The target is the ribosomal silencing factor RsfS.

Target sequence: MTSREKALAIARAAEAKKAADVVILDMEGLTLIADYFVICHGQNPIHVRAIADGVEEDLAEQGQMPSHREGYDAARWVLLDFDDVVLHVFLAAEREYYALERLWGDARRLELESLPGS

Starting minibinder: MTDEEIEELIEEGKKDPEFREMYERIVAIPKEEFPYFRLYLLSGLILSFFIKKYGTENVEEFEKDLMKYLQ

Modelled complex:
Amino acid sequence: MTSREKALAIARAAEAKKAADVVILDMEGLTLIADYFVICHGQNPIHVRAIADGVEEDLAEQGQMPSHREGYDAARWVLLDFDDVVLHVFLAAEREYYALERLWGDARRLELESLPGS
Amino acid sequence: MTDEEIEELIEEGKKDPEFREMYERIVAIPKEEFPYFRLYLLSGLILSFFIKKYGTENVEEFEKDLMKYLQ
Repeated sequence: MTSREKALAIARAAEAKKAADVVILDMEGLTLIADYFVICHGQNPIHVRAIADGVEEDLAEQGQMPSHREGYDAARWVLLDFDDVVLHVFLAAEREYYALERLWGDARRLELESLPGS
Repeated sequence: MTDEEIEELIEEGKKDPEFREMYERIVAIPKEEFPYFRLYLLSGLILSFFIKKYGTENVEEFEKDLMKYLQ
């Protein structure tokens, strides 16, 4: 699975759990840390956890496990690190406050419909 | 590198407005909630500056020292 395919799979899994405003940032060439960030938000902490759980479950079925998970208990910002792709699930207020999309404003956005789902 | 040398490198990096803005936003991330992600971003930023200044020859040794310093 390529990094691009993994980012799309993560984004689709988040959408399947009704995550809001799912965005994929193409980090290639901007940092050595990751190839893509997937950013979205949930309506409340229960929804945030459900999005994170759904993504983790879907990716596990494809043999992809996160190497790290942060913020799950408080569910104000949950991070799942899939090595070359990092998923961020926020509450809406936290998404605006931390503004990762502005921090990496030079990143290109990958369209969710760029590749067919498999 | 010693802790003092790492601190001097970071202060040199902060002279660049783009580096400083990124550094300040990353350190504002709650360390108690996001110890791994905060460390991950800080190390990446500082490593990128190290590589720009010194190249890649000693980057693995520097990375080990940096990870100890930041933790």

Every structure here is model-generated, and every effect on binding is predicted from those structures rather than measured.

The first design makes the swap Y36R in binder helix 3, where the tyrosine touches target H68 and hydrogen-bonds to E70 and D81. In terms of predicted binding, Y36R is an improvement over the start and becomes the running best. Arginine keeps the backbone hydrogen bond with E70 and forms a salt bridge with D81. A positive charge probably suits this acidic patch.

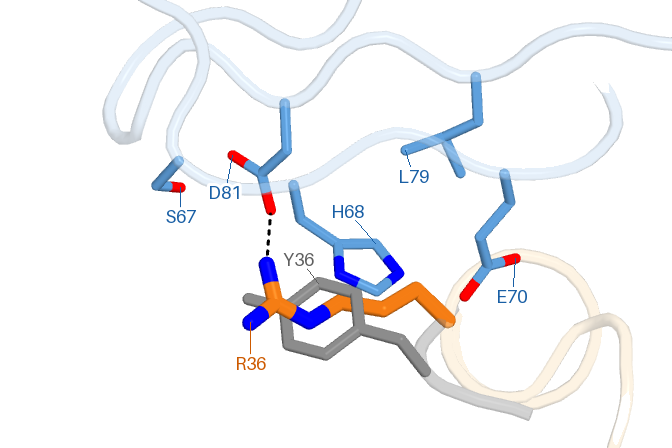
Y36R near target H68, E70 and D81, with the old side chain gray, the new one orange and target residues blue. Here and below, any dashes link polar atoms that lie close in one sampled model; the discussion ignores those that don't recur across predictions.

Next is V59K in helix 4, where valine has no steady target contact. With this swap, the binder is expected to bind more strongly, and K59 stays. Lysine hydrogen-bonds to the backbone of target G29, so its length and polar tip likely give an idle position a hold on this loop.

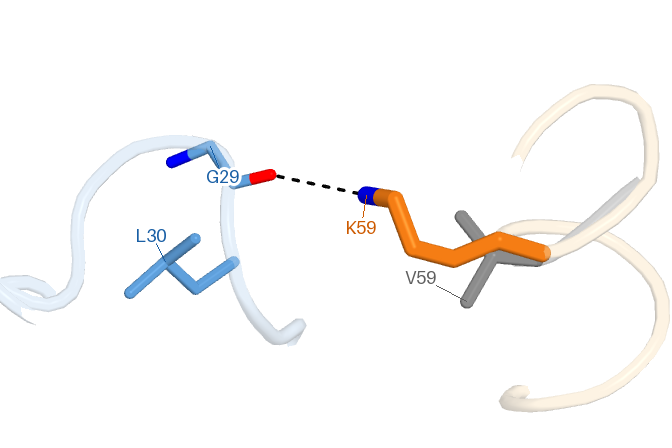
V59K beside target G29 and L30.

G44Y replaces a helix 3 glycine that only grazes target W104. Here predicted binding gets worse, so G44 remains. Tyrosine lies against target I33 and W104, but binder Y40 and L41 lose contact with target V86 and L103, respectively. The added bulk may unsettle its neighbors.

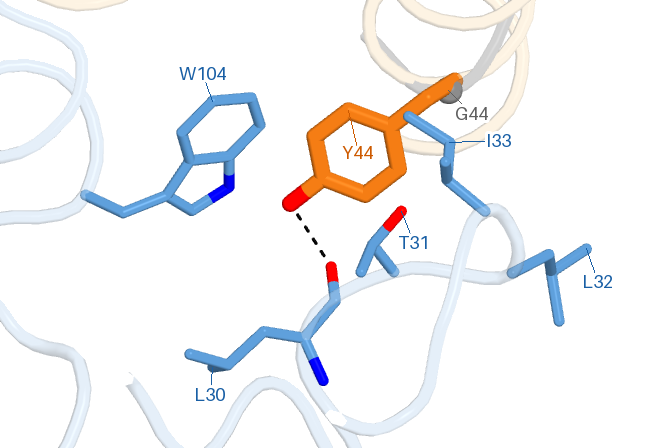
G44Y near target I33 and W104, with the old binder laid onto the new pose.

F34M changes a loop residue resting on target G71 and W77. For computed binding, it is neither a gain nor a loss, and the running best keeps F34. Methionine touches the same residues plus target E70, suggesting that the ring is dispensable.

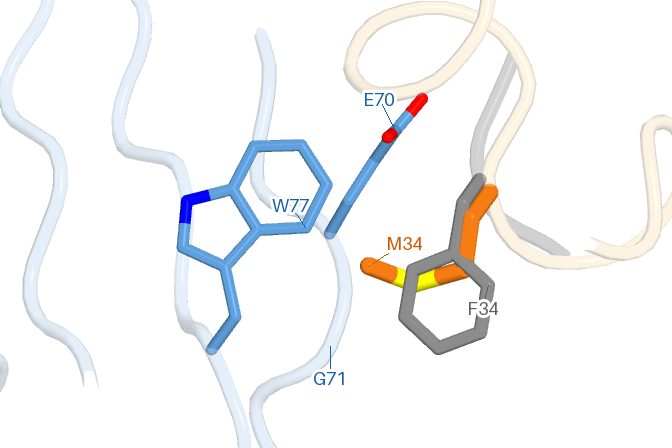
F34M with target E70, G71 and W77.

I29F changes another loop residue, this one touching target Y98. So edited, the binder is predicted to bind less strongly, and the swap is dropped. Phenylalanine still meets Y98, and the contacts offer no clear explanation.

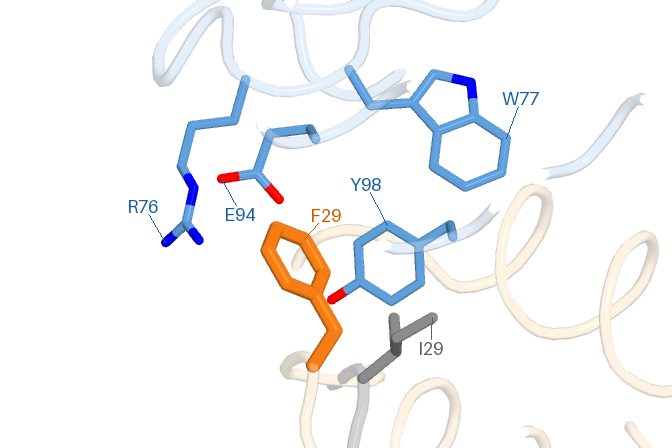
I29F near target W77 and Y98.

In helix 4, E63W replaces a glutamate that hydrogen-bonds to target T31 and the backbone of L32. Modelled binding gets worse, so E63 stays. Tryptophan covers target T31, L32 and I33 but makes neither bond, and the extra surface apparently cannot compensate.

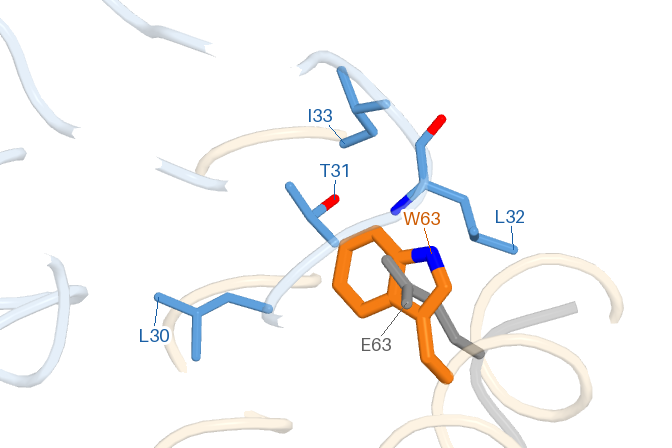
E63W against target T31, L32 and I33.

L41S removes a helix 3 leucine nestled against target Y98, L100 and L103. In predicted binding, this is a large improvement, and it joins the running best. Serine only brushes L100 and L103, while binder R36 gains a hydrogen bond to target S67. A smaller residue may let the helix settle better, even against a hydrophobic surface.

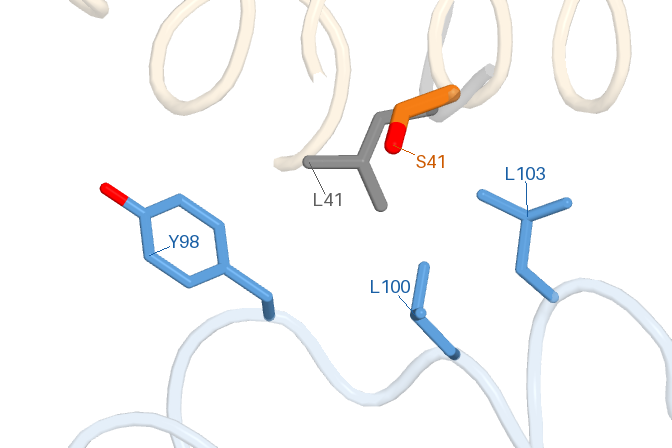
L41S facing target Y98, L100 and L103.

I29T returns to the isoleucine beside target Y98. This design is expected to bind less strongly than the running best, so I29 remains. Threonine touches target W77 and hydrogen-bonds to Y98. Taken with I29F, this suggests that the site prefers a medium-sized aliphatic side chain.

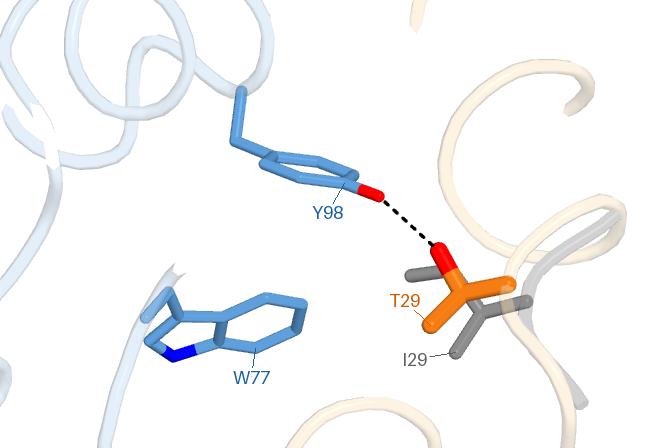
I29T with target W77 and Y98.

F37A trims a helix 3 residue that contacts target W77, L79, H88, F90, Y98 and L100 and makes a backbone hydrogen bond with E70. Predicted binding gets better, and A37 is carried forward. Alanine retains only the backbone bond and the W77 contact. As at binder position 41, the larger side chain may have been crowding the interface.

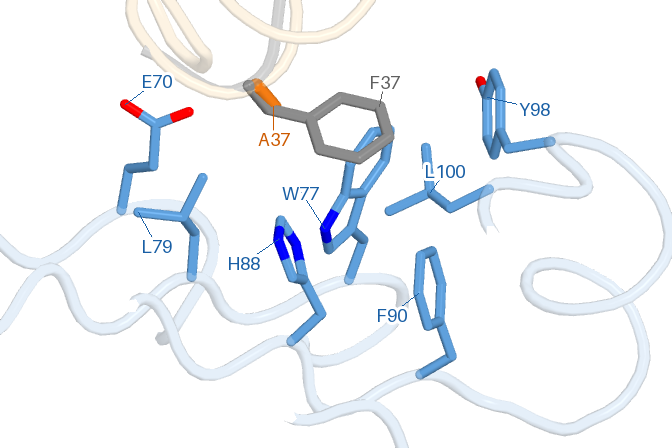
F37A among target E70, W77, L79, H88, F90, Y98 and L100.

L47F alters a helix 3 leucine that now touches target T31. By prediction, it is a step backward from the running best and is set aside. Phenylalanine only skims target L30 and T31, perhaps because its rigid ring fits this loop less well.

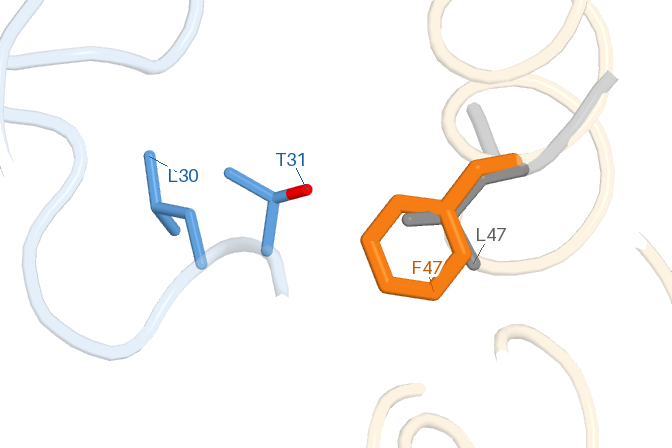
L47F near target L30 and T31.

The next design pairs R36I with L45M. Binder R36 holds the salt bridge to target D81, while L45, also in helix 3, hardly reaches target L103. With both swaps, the binder is predicted to bind less strongly, and neither is kept. Methionine makes fuller contact with L103, while isoleucine keeps the backbone bond with target E70 but loses the salt bridge. That loss is a plausible cause, though the swaps are not tested separately.

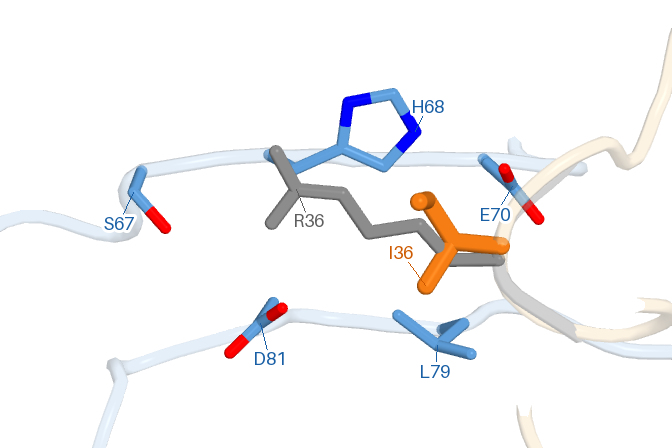
R36I with target H68, E70, L79 and D81.

R25K and S41L also come together. Binder R25, in helix 2, hydrogen-bonds to the backbone of target Y97 and lies near the like charge of target R102; binder S41 lightly touches target W77, L100 and L103. Computed binding gets far worse, and the pair is dropped. Lysine keeps the Y97 bond, and leucine presses against target W77, Y98 and L100, possibly bringing the crowding back.

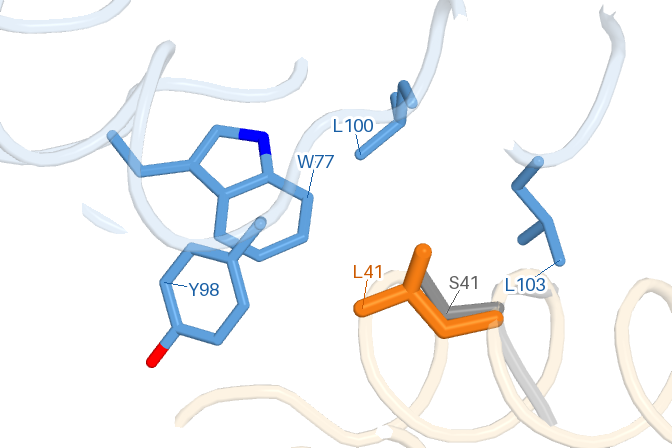
S41L facing target W77, Y98, L100 and L103.

Now R25K is made alone, at the same arginine beside target Y97 and R102. In predicted binding, it is neither a gain nor a loss, so R25 stays. Lysine preserves the backbone bond and avoids the close like charge, to no evident benefit. This points to S41L as the source of the previous design's large loss.

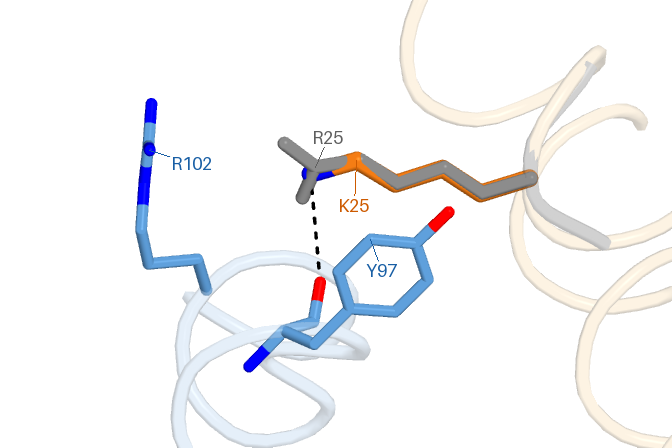
R25K near target Y97 and R102.

E63K reverses the charge of the glutamate bonded to target T31 and L32. The edited binder is expected to bind far less strongly, so E63 is retained. Lysine touches both residues but, like tryptophan, forms neither hydrogen bond. Both results suggest that this loop needs an acceptor such as a carboxylate.

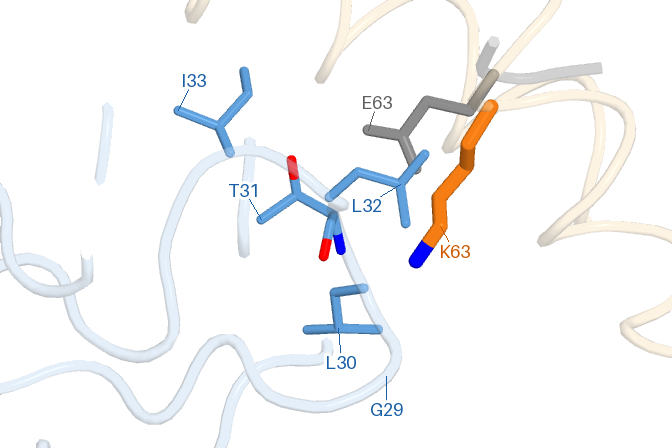
E63K beside target T31 and L32.

Another pair is I26Y with E60F. In helix 2, I26 just grazes target L103, and in helix 4, E60 touches target L32. When it comes to this pair, predicted binding gets better, and both enter the running best. Tyrosine lies against target Y98 and L103 and hydrogen-bonds to the Y98 backbone, while phenylalanine spreads along target G29 through L32. Either ring, or both, may help by covering underused surface.

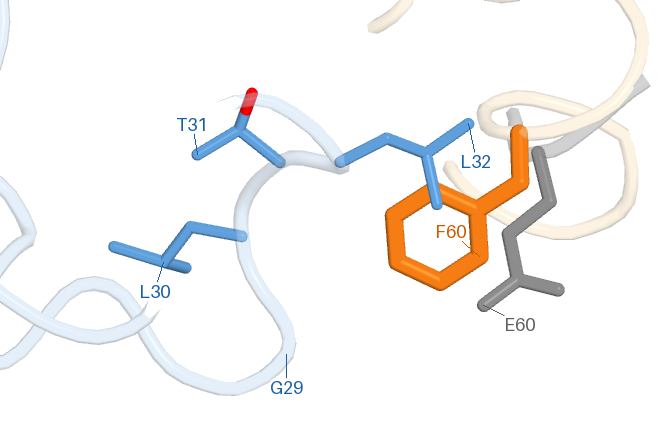
E60F along target G29, L30, T31 and L32.

R25K is then repeated with Y26 next door, the arginine still bonded to the backbone of target Y97. In modelled binding, it is level with the running best, which keeps R25. Lysine makes the same bond, so either long, basic side chain seems to serve.

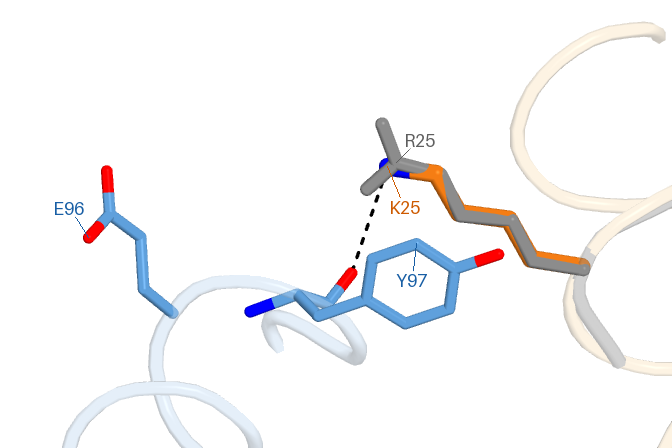
R25K with target E96 and Y97.

E18D shortens a helix 2 glutamate that forms a salt bridge with target R102. This design is predicted to bind about as strongly, and E18 stays. Aspartate makes no steady target contact, which suggests that the bridge contributes little.

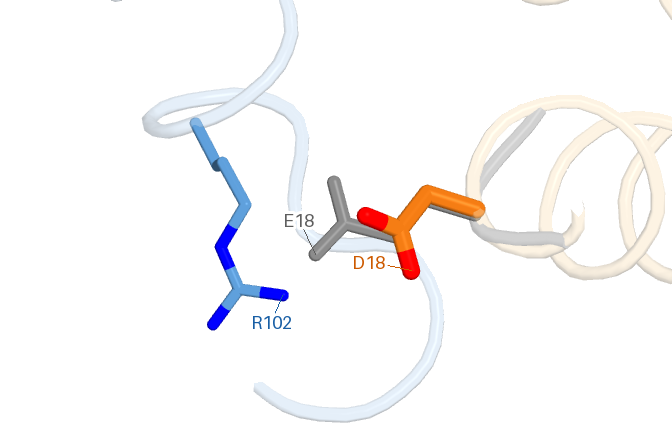
E18D near target R102.

The best design overall carries I26Y, Y36R, F37A, L41S, V59K and E60F. It is predicted to bind far better than the start, with a confidently modelled interface.

Final sequence: MTDEEIEELIEEGKKDPEFREMYERYVAIPKEEFPRARLYSLSGLILSFFIKKYGTENKFEFEKDLMKYLQ

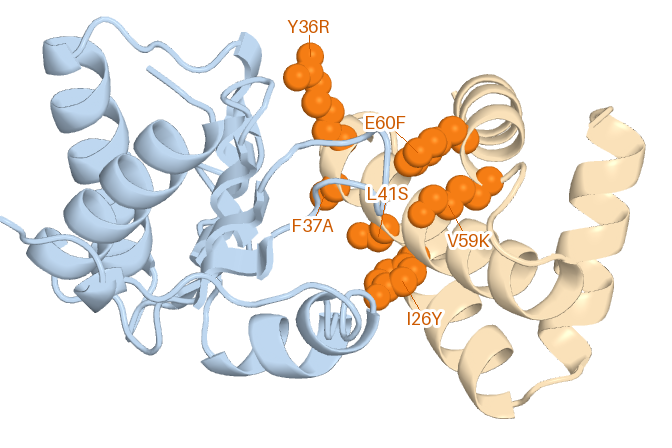
The final complex, with the target pale blue, the binder pale orange and side chains that differ from the start as orange spheres.

For a binder to RsfS, the predictions favor a helix 3 with arginine at position 36, paired with target D81, and small residues at 37 and 41, facing the surface around target W77 and L100. In helix 4, they favor hydrogen bonds to the target's G29–L32 loop, from lysine at 59 and glutamate at 63. Aromatic residues at binder positions 26 and 60 are favored as a pair, and isoleucine at 29 suits target W77 and Y98. Binder positions 18, 25 and 34 tolerate the conservative swaps tried.

The predictions disfavor bulk at binder positions 37, 44 and especially 41, phenylalanine at 47, phenylalanine or threonine at 29, and losing the hydrogen bonds at 63. Along helix 3, a side chain that touches more of the target is often the less favored choice.